The target is a predicted PIN-domain nucleic acid-binding protein from Prevotellaceae.

Target sequence: MKRVFLDTNILVDYVLGREHGDDAEQLLQHGKNGTVSLSASYLTFANMAYILKGKTDVYGLFHNLHEYIAVLPTDDAQLVAAMGQRVRDFEDMLQYQCAKAAGCDVIVTNNGRDFAEFCNLPLLTAAEFLTELSGK

Starting minibinder: QEEEEEEEELRERAFRQIRLLLREIAEELGVPVSDVYMPFMRQYRSDLRAARAARGDDDEDDSEDDYRIYLSFLASVLANGGAFAEIVKRELEQ

Every structure and outcome here is computed, and none comes from a measurement of binding.

Is E60D a neutral change as far as predicted binding goes? Yes, neutral. E60 sits in a binder loop with no lasting hold on the target, and the shorter aspartate only grazes the target's R18. The starting design remains the current lead.

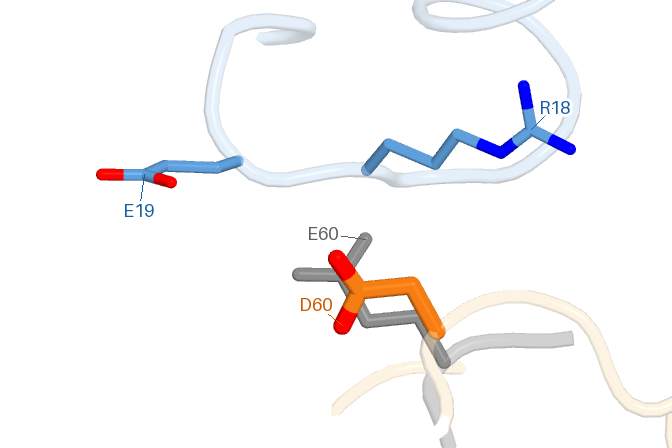
E60D near target R18 and E19, with the old side chain gray, the new one orange and target residues blue. Dashes in these pictures mark polar contacts in a single prediction; some don't hold up in repeat predictions, and the text doesn't count them.

Does V33Y make this a better or a worse binder in the prediction? A better one. On the binder's second helix, valine hardly reaches the target's N64. Tyrosine lies against target G60, H63 and N64, while its backbone hydrogen-bonds to E67. The larger side chain probably covers surface that valine leaves bare. V33Y is carried forward.

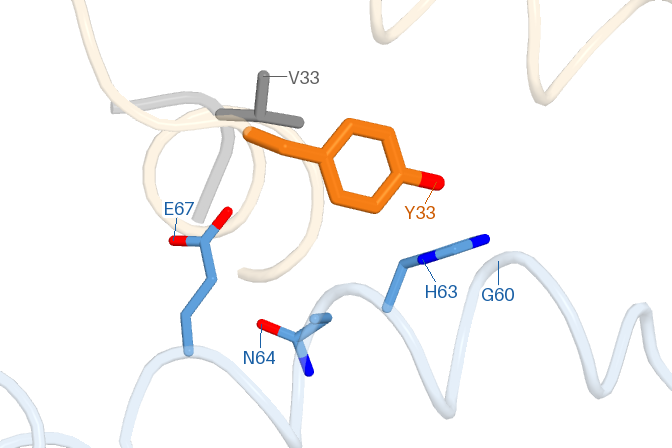
V33Y with target G60, H63, N64 and E67.

Is the Y33F variant expected to bind more tightly or more loosely than the current lead? Far more loosely. Phenylalanine keeps the ring that rests on target G60, H63 and N64, yet no reliable bound arrangement emerges. The missing hydroxyl may matter, but the contacts do not explain so large a drop, especially as the starting design docks with valine here. Y33 stays.

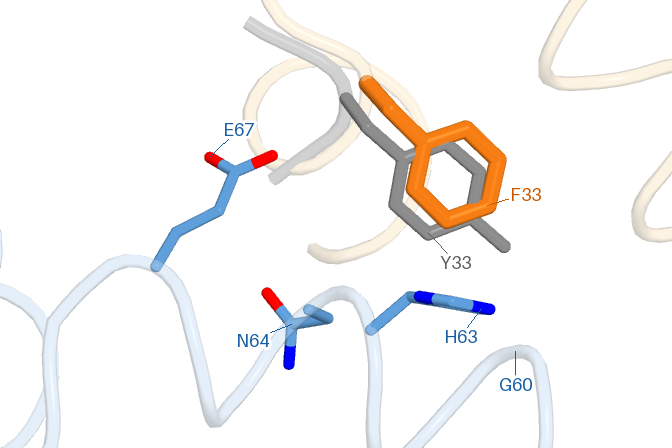
Y33F laid onto the earlier design's pose, with target G60, H63, N64 and E67.

Is it true that Y33E/D62Q leaves predicted binding unaffected? No, it drops. Glutamate gives up the tyrosine's packing and puts a negative charge near the target's E67. In the binder's loop, Q62 loses the salt bridge D62 makes with target K55, although binder D61 picks one up. Either change could be costly, and neither is kept.

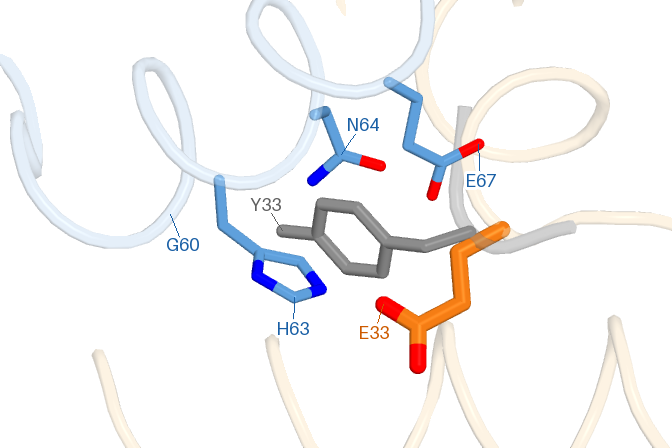
Y33E with target G60, H63, N64 and E67.

True or false: the R11L/R45Y variant and the current lead are predicted to bind about equally? False; the variant fares far worse, with no credible docking. In the current lead, R11 on the first helix touches target G54. R45 on the second lies against target Y14, G17 and E25 and forms salt bridges with D22 and E25. A rigid ring may fit poorly there, but this step cannot separate the two changes. Both are dropped.

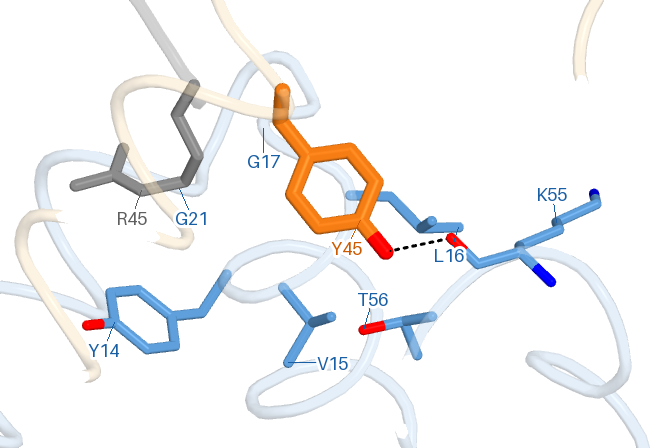
R45Y with target Y14, V15, L16, G17, G21, K55 and T56.

Is the F15G/M41N variant going to bind worse, as modelled? No, better. Glycine on the first helix gives up phenylalanine's packing against target G54, T56 and D57, and only brushes D57. On the second helix, asparagine keeps methionine's contact with target Y14 and adds hydrogen bonds to it and to the backbone of V15. Binder E8 also gains a salt bridge with target K53, and binder Y44 a hydrogen bond to the target's K55 backbone. New polar bonds and less bulk may both help the helices settle. The pair joins the current lead.

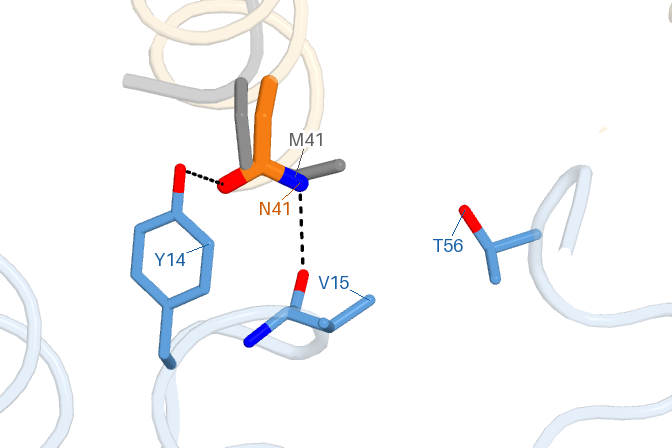
M41N with target Y14, V15 and T56.

Is D61A neutral for predicted binding? Yes. Alanine removes this loop residue's salt bridge with the target's R18, but binder D62 takes over the pairing, and binder E60 comes near the like-charged target D13 and E19. The acidic loop seems to have a spare partner for R18. The current lead stands.

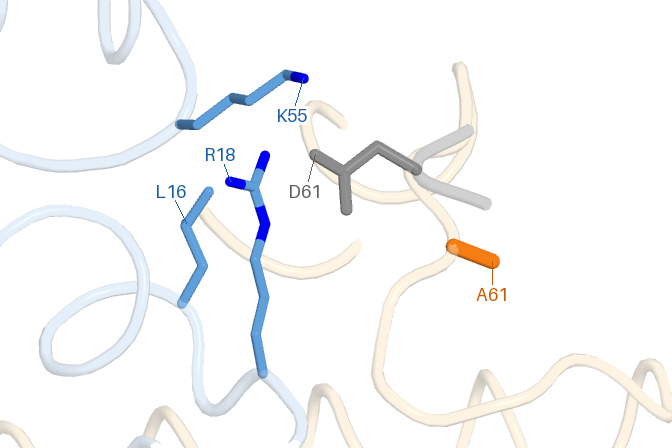
D61A with target L16, R18 and K55.

Would you expect R11F/Y44H to give a better or a worse binder? Neither; the prediction stays comparable. F11 keeps the arginine's contact with target G54 and adds T56. H44, on the second helix, loses the tyrosine's hydrogen bond to the target's K55 backbone and only skims K55 and T56. Gain and loss may cancel, or both may be small. The pair is not adopted.

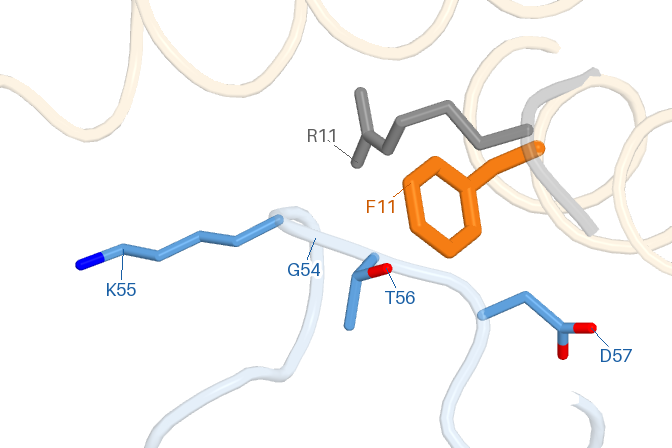
R11F with target G54, K55, T56 and D57.

Does S34W/Y37F tighten or loosen modelled binding? It loosens it greatly, leaving no trustworthy placement on the target. Both positions are on the second helix. In the current lead, the small S34 hydrogen-bonds to target K32 and E67 and nestles against N64 and Y68, while Y37 rests on target G60, L61 and N64. Tryptophan plausibly overfills the serine's space, though Y37's lost hydroxyl could also count. Both changes are discarded.

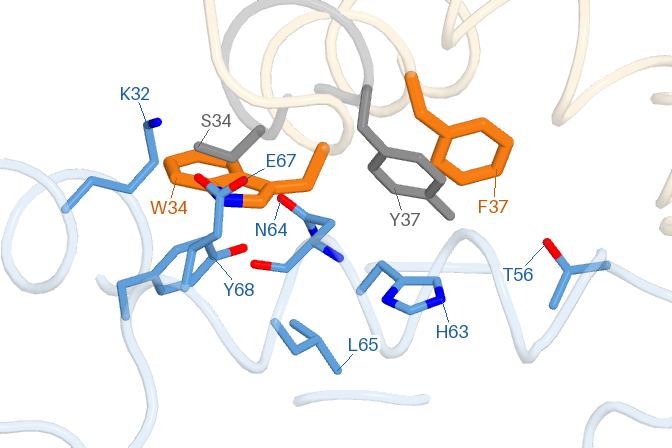
S34W/Y37F laid onto the earlier design's pose, with target residues including K32, N64, E67 and Y68.

Would E8T/L48P leave computed binding untouched? No, it falls steeply, and no dependable complex forms. Threonine on the first helix cannot replace E8's salt bridge with target K53. L48 leans on target L16 from the second helix, which proline is likely to distort because it lacks a backbone amide hydrogen. That makes proline the likelier cause, though it is not tested alone. The current lead holds.

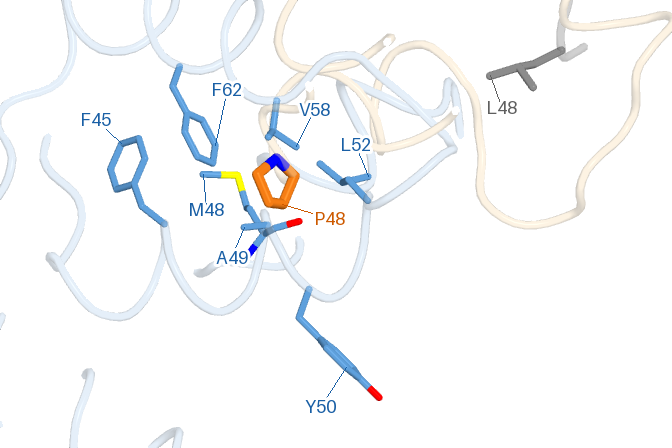
L48P laid onto the earlier design's pose, with target residues including F45, M48, A49 and L52.

The Y33V/Y44F variant matches the current lead in predicted binding: true or false? False; it is far worse and has no convincing bound position. Valine is too short to reproduce Y33's packing on target G60, H63 and N64, and phenylalanine lacks the hydroxyl Y44 offers to the target's K55 backbone. Earlier designs dock without one or the other, so the combined loss may be what matters. Both tyrosines stay.

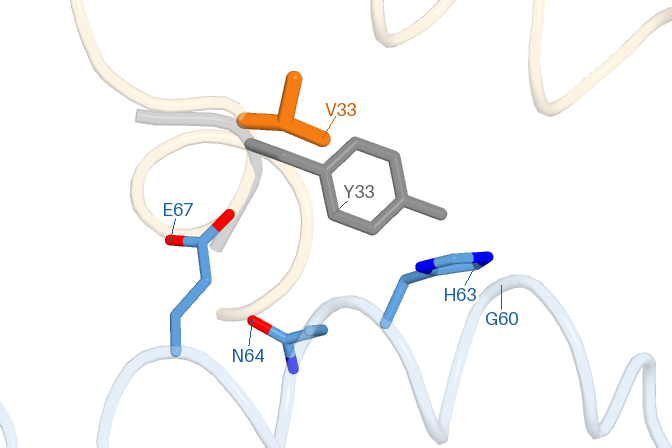
Y33V with target G60, H63, N64 and E67.

Is R45N predicted to weaken binding? No, it comes out about equal. Asparagine gives up the salt bridges with target D22 and E25 and the packing on Y14 and V15. It still touches target G17 and hydrogen-bonds to the backbone of Y14, and it adds a bond to the backbone of G17. Binder N41 also gains one to the target's Y14 backbone. This suggests that backbone hydrogen bonds can stand in for charge pairing here. The current lead keeps R45.

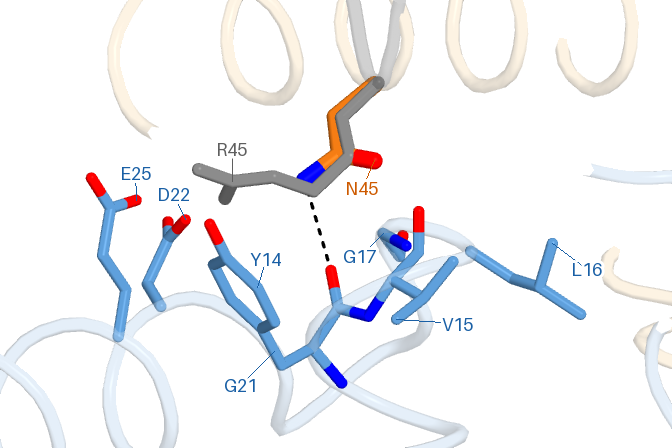
R45N with target Y14, V15, G17, D22 and E25.

Is Y67F/Y70I neutral as far as computed binding goes? No, it is detrimental. Both tyrosines sit on the third helix, facing a target loop. F67 no longer holds target G54 and K55. Y70 spans target G54 through D57 and hydrogen-bonds to the D57 backbone, whereas isoleucine reaches only K55. Thinner coverage of this loop probably explains the decline, and the pair is set aside.

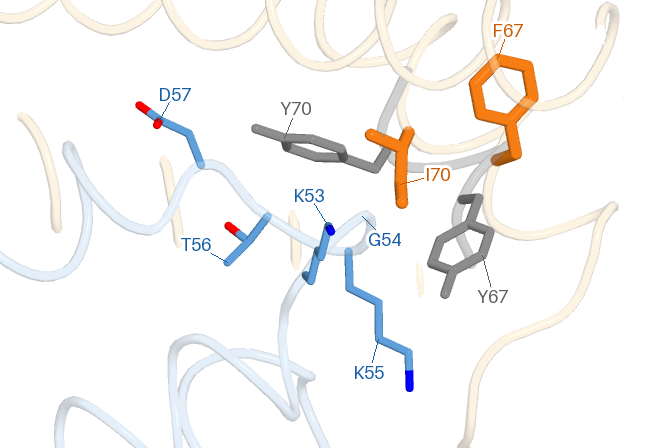
Y67F/Y70I with target K53, G54, K55, T56 and D57.

Does Y33Q turn this into a better or a worse predicted binder? A worse one. The binder's backbone still hydrogen-bonds to target E67, but the packing on G60, H63 and N64 disappears. Glutamine is uncharged, so this step suggests that losing the tyrosine is costly even without charge repulsion. Y33 is retained.

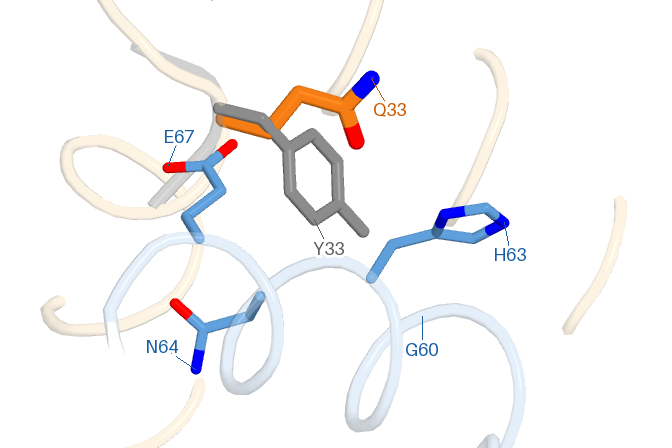
Y33Q with target G60, H63, N64 and E67.

Should the R19F/Y67K variant bind more tightly or more loosely than the current lead? More tightly, by prediction. On the first helix, R19 touches target D57, Y59 and G60 and forms a salt bridge with D57. Phenylalanine trades this for packing on G60 and H63, the patch that binder Y33 covers, and Y33 gains a hydrogen bond to the G60 backbone. K67 keeps the contact with target G54 but loses K55. A second ring on that patch is an attractive explanation, though neither change is isolated. Both enter the current lead.

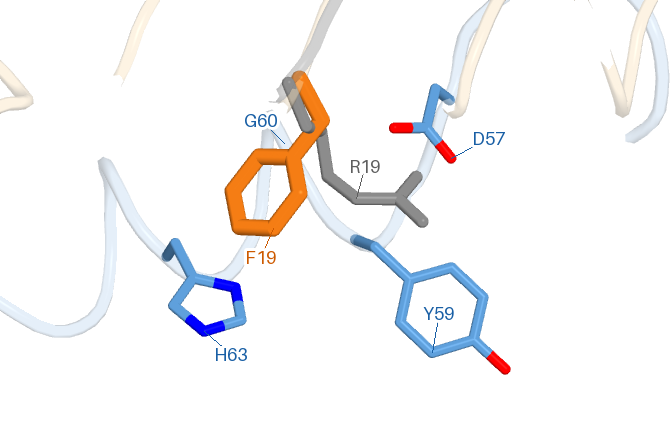
R19F with target D57, Y59, G60 and H63.

Is it true that L10Q/S63D leaves predicted binding unaffected? Yes, essentially. Position 10 on the first helix has no persistent target contact as leucine or glutamine. On the third helix, D63 turns serine's hydrogen bond with target K55 into a salt bridge, apparently swapping one polar contact for another of similar worth. Neither change is taken up.

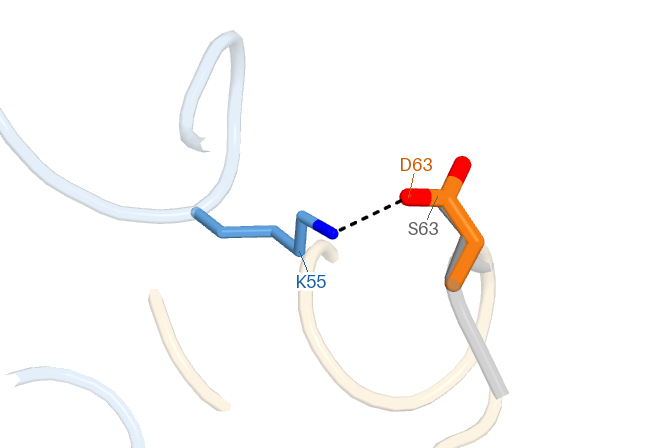
S63D with target K55.

The best design overall carries F15G/R19F/V33Y/M41N/Y67K. It is predicted to bind far better than the starting design, and its interface is modelled with confidence.

Final sequence: QEEEEEEEELRERAGRQIFLLLREIAEELGVPYSDVYMPFNRQYRSDLRAARAARGDDDEDDSEDDKRIYLSFLASVLANGGAFAEIVKRELEQ

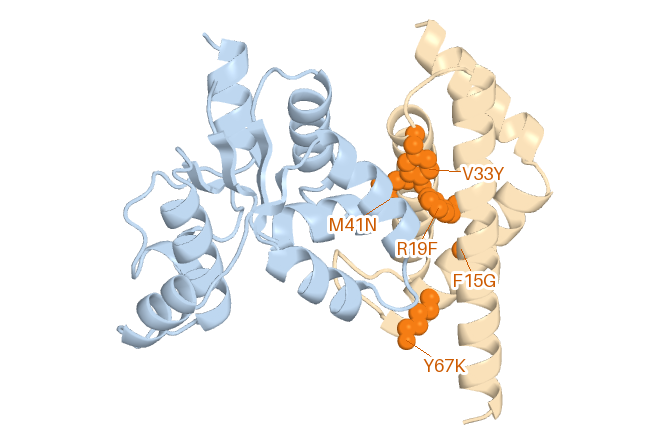
The final complex, with the target pale blue, the binder pale orange and side chains that differ from the start as orange spheres.

The predictions favor a binder whose second helix carries most of the interface, with aromatic residues over the target's G60, H63 and N64. Tyrosine at binder position 33 is the clearest preference, since phenylalanine, glutamine and valine all do worse. Y37 shares that area, as does F19, whose benefit is seen only together with K67. Next to them, a small polar residue at 34 suits the target's K32 and E67.

Along target Y14 to G17, the favored side chains make hydrogen bonds to the backbone: asparagine at binder 41, supported only in combination with G15, and arginine or asparagine at 45. Binder L48 adds nonpolar contact with target L16. The target loop from K53 to D57 is met by binder E8, Y44 and Y70, with Y70 covering it most broadly, while positions 11 and 67 can do without their original side chains.

Individual salt bridges from binder positions 45, 61 and 63 appear optional. The predictions argue against an acid at binder 33 beside target E67, bulky rings at 34 or 45, proline in the second helix and a shorter side chain at 70, although each of these warnings rests on a paired change.